# Reading a minibinder's interface with a hydrogenase maturation protease

The binder covered an exposed strand, a glycine-rich loop and neighboring helices on a hydrogenase maturation protease from Methanomicrobiaceae. Leucines and isoleucines made part of this surface greasy, and acidic side chains lay around them.

Target sequence: MTEKRCLNTGKKCIRVIGCGNLLMGNDSAGLRVLDILEKSCSGLELIEGGTGGIGLLPLIEGADLVIIADAMTGICKNPGDIRIFAETPPYKPSRMSFQDIGVAEVIDIARELNPGTEIIAVGIEAGTIAEYSDKIDPGVMEGVRNASILIMDVVDEKDN

Starting minibinder, 87 residues: GLFSIKNGRIRAPDYTPEQMRIGSFHIRAVMKAVREIPDDDALFDELIDILAQVSDPDVNDMLMFVIRLLLPPELYERVRRENERRQ

The predicted pose of the binder on its target:
């Protein structure tokens, strides 16, 4: 059972955007982070980011801090490992086609459009993504839990 | 629109891969035009030309959002009115 662990007192506008698709296995990781934070935090704007493309741009505008949680491939050795990017995350084409470069490209654009907004990406290593599965691999789900804790720590730090 | 609300949570619209490709290309064209064209009338003409290349209304709305962030209010309003007139 998850208890409330963090509170944003409203001194800063903090948004957490979780990307992905609940029907695509490990690609649901970012959305599952939102489910944990909803139960564990108060005062955060929790937003579903879909595919993580240009639709994110209006969701970034006006915030002090935006944290984007997304499943990524090739950023870490093991599925469920997490990596924080204070810069644009590296794109690894071995997993994704040219047409799947949404989140990384959007972060580049968003930083230019919103220089006063801090943007942090939290990538969760997805390994293999199964199509049309509502199941997430246990290792990736542990990564979801760890990413959620890390995000709560970031929120606590910024609220001070 | 640019957002929806379901079950109390804001959700970004899902763009198709083609909308993403067209949108990304034209967003970068807008950003380049704003950076490189100092004359307001010339910039206006270029932005209208860019907007005219995008018939998809969801992508057009996204371009107008980006333009609002980049332009002074008076120039933005000129672009917005002409874009609406053309639609």
């Amino acid at each position: 059972m998850t208890e409330k662990r963090c509170l944003n007192t409203g001194k800063k506008c903090i948004r957490v955007i979780g990307c992905g698709n609940l029907l695509m296995g490990n690609d649901s990781a970012g959305l599952r982070v939102l489910d944990i934070l909803e139960k564990s935090c108060s005062g955060l704007e929790l937003i579903e980011g879909g595919t993580g493309g240009i639709g994110l741009l209006p969701l970034i505008e006006g915030a002090d801090l935006v944290i984007i949680a997304d499943a990524m491939t090739g950023i870490c050795k093991n599925p469920g490992d997490i990596r924080i990017f204070a810069e644009t995350p590296p794109y690894k084409p071995s997993r994704m086609s040219f047409q799947d470069i949404g989140v990384a490209e959007v972060i580049d654009i968003a930083r230019e459009l919103n220089p006063g907004t801090e943007i942090i990406a939290v990538g969760i290593e997805a390994g293999t993504i199964a199509e049309y599965s509502d199941k997430i691999d246990p290792g990736v789900m542990e990564g979801v839990r760890n990413a959620s804790i890390l995000i709560m720590d970031v929120v606590d730090e910024k609220d001070n | 629109g640019l957002f929806s609300i379901k079950n109390g949570r804001i959700r970004a619209p899902d763009y198709t891969p083609e909308q993403m490709r067209i949108g990304s290309f034209h967003i970068r064209a807008v950003m380049k035009a704003v950076r490189e064209i100092p004359d307001d009338d010339a910039l206006f003409d270029e932005l209208i030309d860019i907007l005219a290349q995008v018939s998809d209304p969801d992508v057009n709305d996204m371009l107008m959002f980006v333009i609002r962030l980049l332009l002074p209010p008076e120039l933005y309003e000129r672009v917005r009115r002409e874009n609406e007139r053309r639609q």

The structures and binding effects described here were all computed, not measured. At each step, a script mutated the working design, meaning the best so far, and the variant was compared with it. Mutations always refer to the binder.

## Step 1: D14S+L69F

Binder D14 hydrogen-bonded to the backbone of target T51, while L69, in the third helix, lay against target E61 and L113. The predicted verdict was strongly destabilizing for binding. No reliable bound arrangement emerged, so neither mutation could be singled out, and both were dropped.

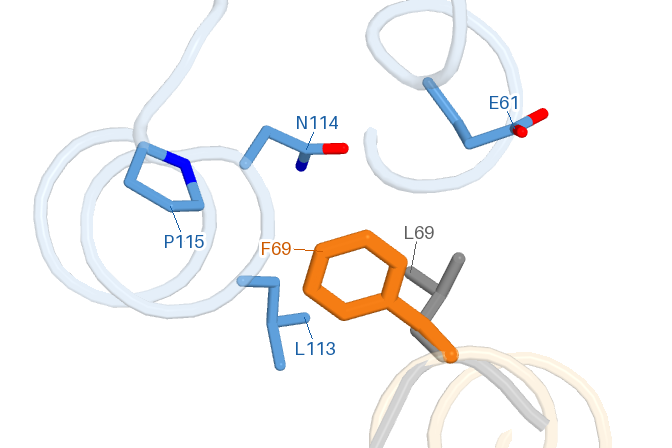
L69F overlaid on the earlier pose near target E61 and L113, with the old side chain gray, the new one orange and target residues blue. The close-ups each come from a single predicted structure, whose polar contacts are dashed; the text counts only contacts that most of the models share.

## Step 2: M20E

Binder M20, in the first helix, rested against target G53. Following M20E, the complex showed greatly improved predicted binding. The glutamate kept that contact, reached target I101 and hydrogen-bonded to the backbone of target I54, although binder S24 lost its hydrogen bond to target E105. Glycine-rich loops often leave backbone NH groups exposed, and satisfying one with a carboxylate probably explained the gain. M20E entered the working design.

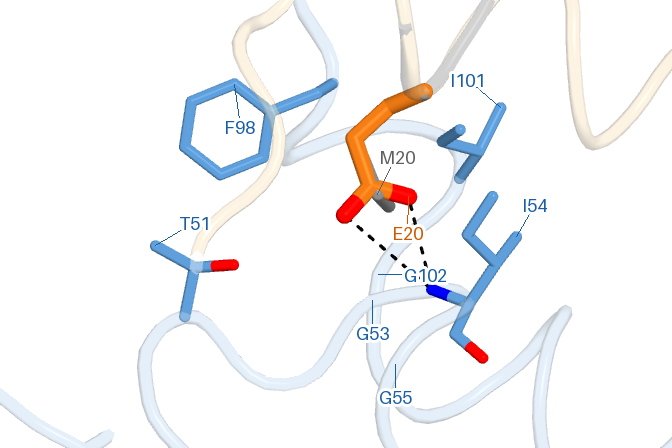
M20E beside target G53, I54 and I101.

## Step 3: R9V+E20Y

Binder R9, on the second strand, formed salt bridges with target D35, E38 and E48, while E20 held the backbone of target I54. R9V+E20Y left a far weaker predicted binder and was discarded. The complex could not be modelled with confidence. Losing either charged anchor might have been responsible.

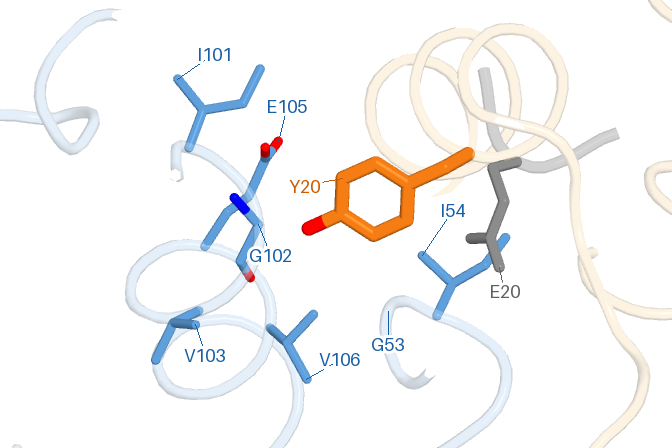
E20Y near target G53, I54 and I101.

## Step 4: M31R

Binder M31, in the first helix, touched target I109, E112 and L113. The predicted verdict was neutral for binding. Arginine formed salt bridges with target D108 and E112 and kept I109 but lost L113, perhaps an even trade of hydrophobic contact for charge pairing. The working design kept methionine.

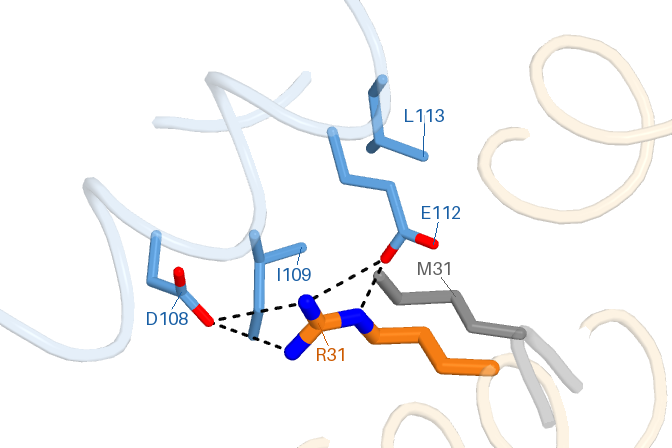
M31R among target D108, I109, E112 and L113.

## Step 5: R21K

Binder R21, in the first helix, had no lasting contact with the target. Following R21K, predicted binding was essentially unchanged. Lysine preserved the charge and found no partner either. It was not adopted.

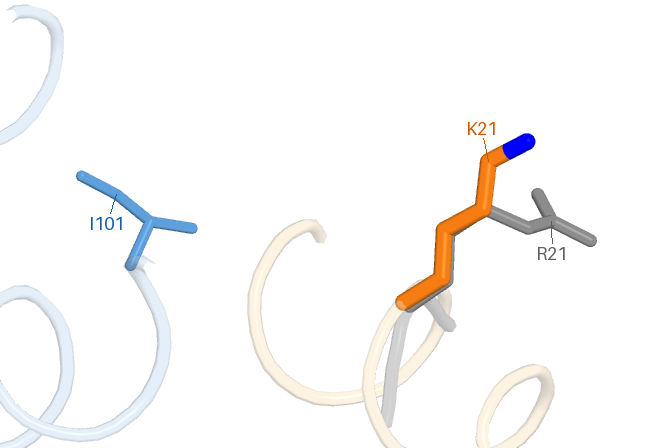
R21K with target I101.

## Step 6: I27Y+M31H

Binder I27 sat against target I54 and I109, a helical turn from M31 and its contacts with target I109, E112 and L113. I27Y+M31H left a much weaker predicted binder and was rejected.

Both new side chains hydrogen-bonded to target E61, and tyrosine also to target N114. However, binder M62 lost target I54 and L57, and binder R35 lost its salt bridge to target E112. The rings may have shifted the binder, gaining hydrogen bonds at the expense of its hydrophobic fit.

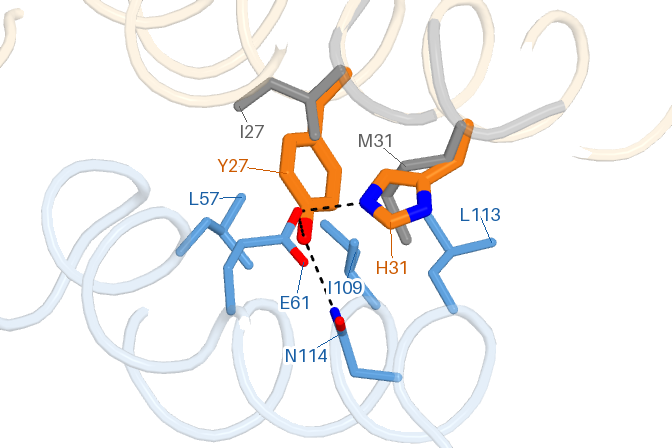
I27Y+M31H near target L57, E61, I109, L113 and N114, with the old binder overlaid on the new pose.

## Step 7: Y15S

Binder Y15, in the loop before the first helix, covered target I54 and G55. The predicted verdict was strongly destabilizing for binding. Serine only grazed target T51 and was probably too small to replace the ring, so tyrosine stayed.

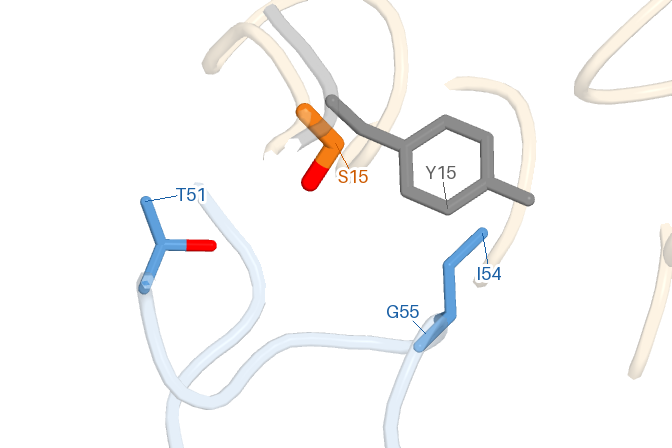
Y15S beside target T51, I54 and G55.

## Step 8: R11E+G23S

Binder R11, on the second strand, formed a salt bridge with target E48, while G23, in the first helix, just brushed target I54. Following R11E+G23S, the complex showed severely impaired predicted binding. Glutamate put negative charge close to E48, and serine pressed against I54. Repulsion was a plausible cause, though crowding by serine could not be excluded. Neither was kept.

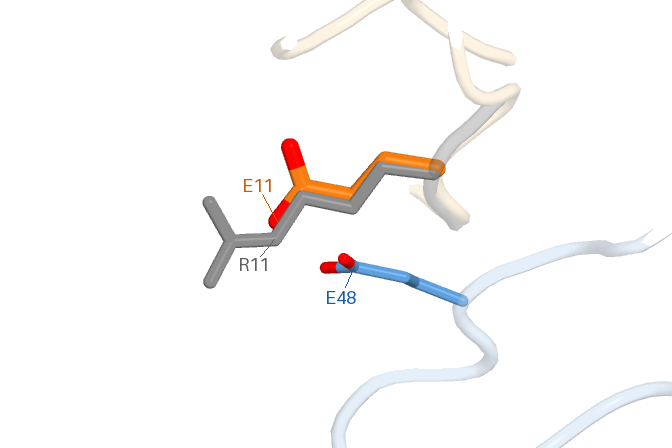
R11E next to target E48.

## Step 9: S24R+M31R

On the first helix, binder S24 touched target I101, and M31 touched target I109, E112 and L113. S24R+M31R left a stronger predicted binder.

R24 hydrogen-bonded to the backbone of target G102 and formed a salt bridge with target E105, while R31 again paired with target D108 and E112. Since M31R alone had been neutral, the gain probably came from arginine's reach and charge at position 24, alone or together with R31. Both joined the working design.

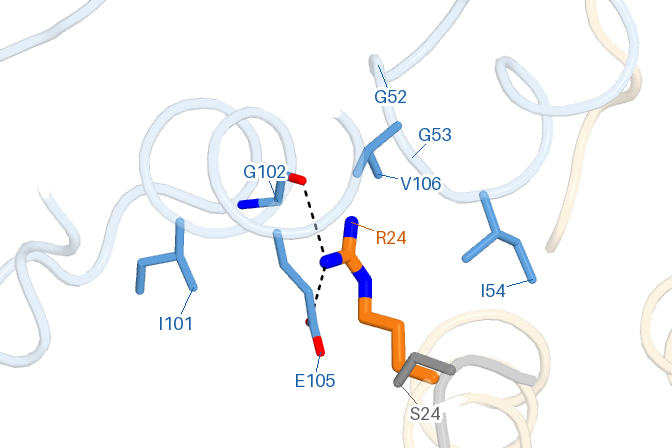
S24R near target I101, G102 and E105.

## Step 10: L69K

Binder L69 lay against target E61 and L113. The predicted verdict was neutral for binding. Lysine kept both contacts and added a salt bridge to E61, but exposed ion pairs often barely repay the cost of shedding water. Leucine was retained.

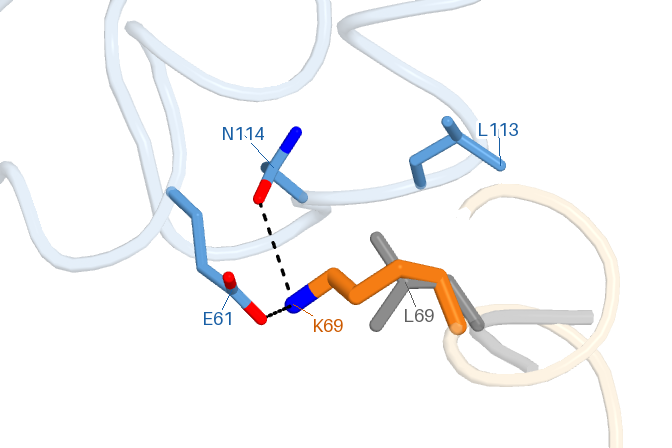
L69K beside target E61 and L113.

## Step 11: Y15L+R31I

Binder Y15 touched target I54, and R31 paired with target D108 and E112. Following Y15L+R31I, the complex showed impaired predicted binding. Leucine still met I54, but isoleucine only skimmed target I109 and E112, and binder R24 lost its hold on target G102. The loss of the ring, the salt bridges or both could have mattered. The pair was dropped.

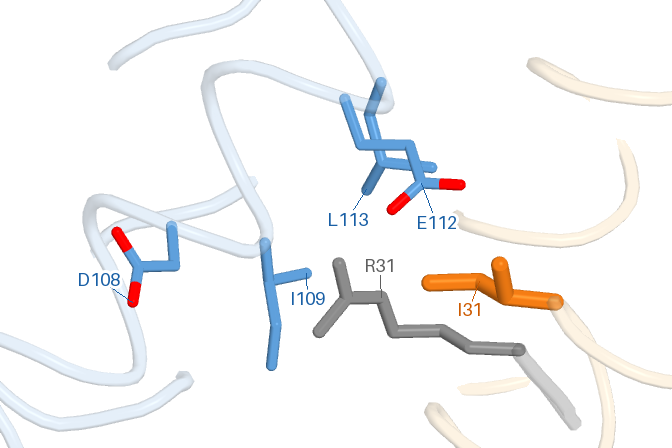
R31I near target D108, I109 and E112.

## Step 12: K6S

Binder K6, on the first strand, made no persistent target contact. K6S left an about equally good predicted binder. Serine also stayed clear of the interface and was not carried forward.

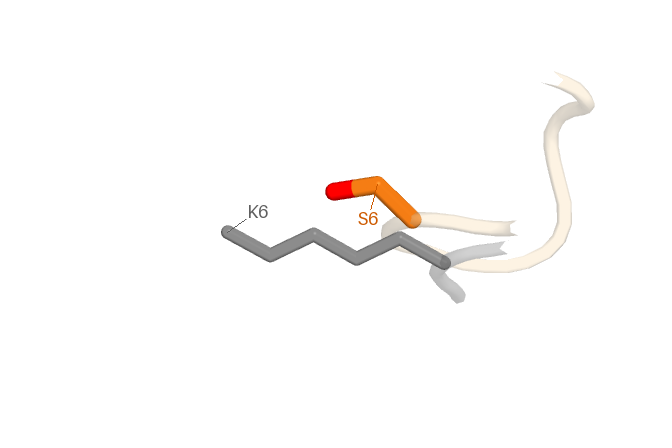
K6S, with no target residue close enough to draw.

## Step 13: R21K

Binder R21 still lacked a steady partner in the updated working design. The predicted verdict on R21K was neutral for binding. Lysine again engaged nothing consistently, and arginine remained.

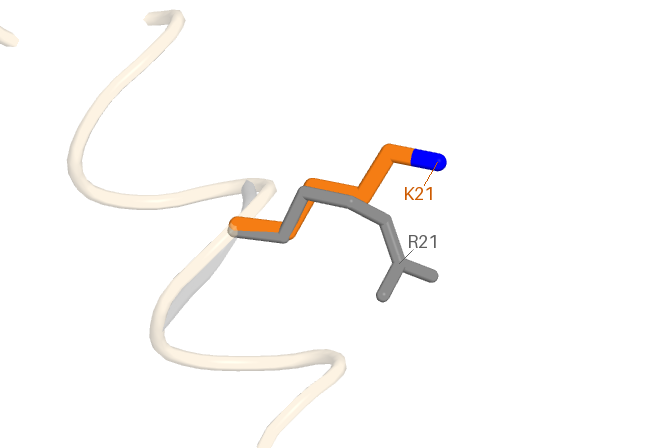
R21K, with no target residue near enough to show.

## Step 14: Y15D

Binder Y15 rested on target I54. Following Y15D, the complex showed impaired predicted binding. Aspartate made only glancing contact with target I54 and G55, suggesting that a short, charged group covered this patch poorly. Tyrosine was retained.

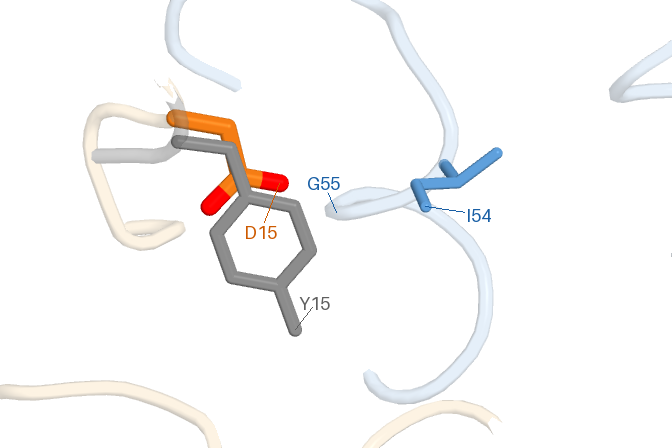
Y15D beside target I54 and G55.

## Step 15: K6S+R21K

Neither binder K6 nor R21 regularly touched the target. K6S+R21K left a binder predicted to be about as good. Both replacements stayed out of contact, as they had separately, and neither was kept.

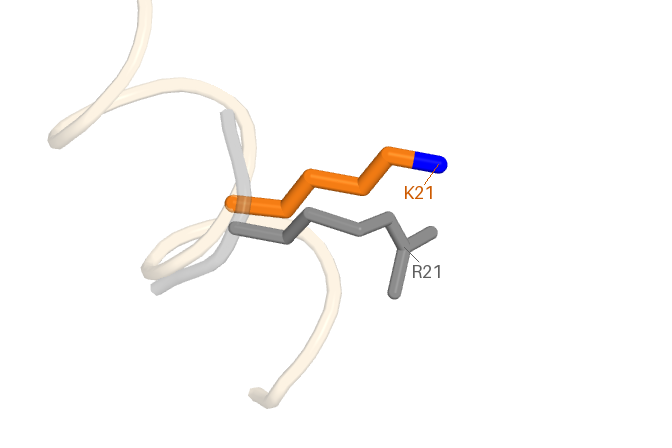
R21K, with no target residue within drawing range.

## Step 16: R21K+L69K

Binder R21 had no stable partner, whereas L69 met target E61 and L113. The predicted verdict was neutral for binding. K21 stayed free and K69 again paired with E61, echoing the single mutations. The working design was unchanged.

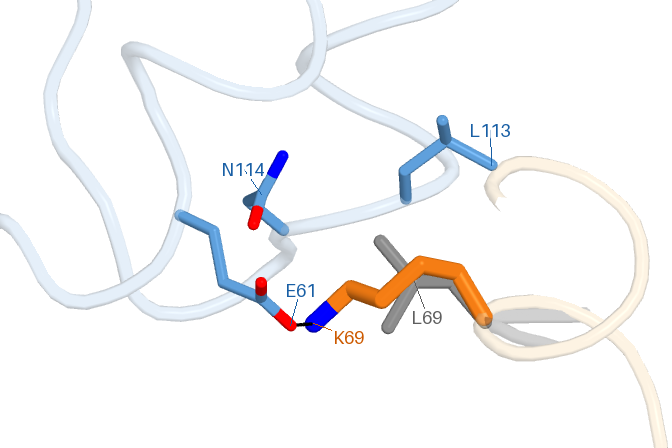
L69K near target E61, L113 and N114.

## Step 17: I10R+L69K

Binder I10 touched target I47 and shared a backbone hydrogen bond with target E48, while L69 met target E61 and L113. Following I10R+L69K, predicted binding was about the same. R10 preserved the strand pairing and gained a salt bridge to target E45, but it also approached the positive target R15, possibly cancelling any benefit. K69 paired with E61 as before. Neither mutation was adopted.

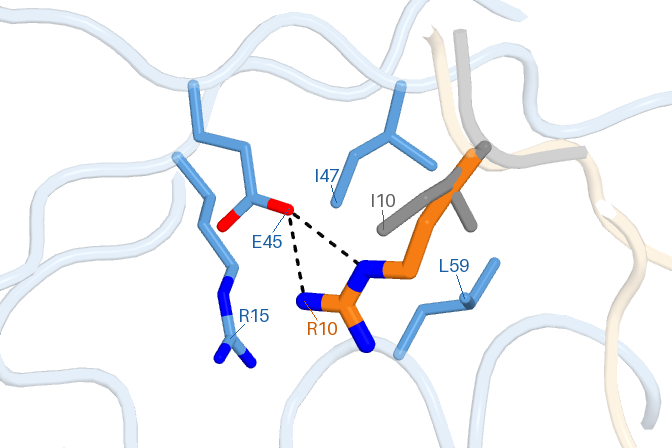
I10R among target R15, E45, I47 and L59.

## The final design: M20E+S24R+M31R

The best design overall came from step 9. It was predicted to bind far better than the starting design, with a confidently modelled interface.

Final sequence: GLFSIKNGRIRAPDYTPEQERIGRFHIRAVRKAVREIPDDDALFDELIDILAQVSDPDVNDMLMFVIRLLLPPELYERVRRENERRQ

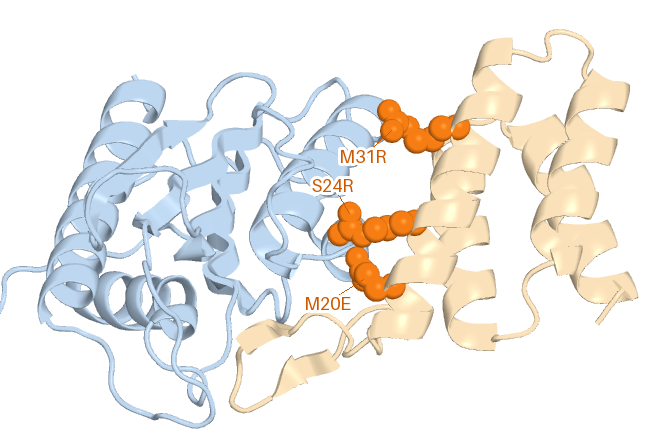
The final complex, with the target pale blue, the binder pale orange and the side chains that differ from the start as orange spheres.

## What this target wants from a binder

The predictions favored a carboxylate at binder position 20, hydrogen-bonded to the backbone of target I54. This was the clearest gain from a single mutation. They also favored long, positive side chains along the acidic target helix, with binder R24 and R28 meeting target E105. Binder R31 met target D108 and E112, though methionine had served about equally well before R24 arrived.

At the target's exposed strand, the models paired the backbone of binder I10 and A12 with target E48, while binder R9 and R11 matched the surrounding acids. Binder Y15, I27, M62, F65, V66, L69 and L70 covered the hydrophobic patch formed by target I54, L57, P58, I109 and L113. Several of these were never mutated, so their roles rested on modelled contacts alone.

The predictions argued against short polar replacements for binder Y15. More tentatively, because the mutations came in pairs, they disfavored an acid facing target E48, removal of the charged anchors at binder positions 9 and 20, and rings at 27 and 31. Binder positions 6, 10, 21 and 69 tolerated S, R, K and K respectively, but an extra salt bridge did not by itself improve predicted binding.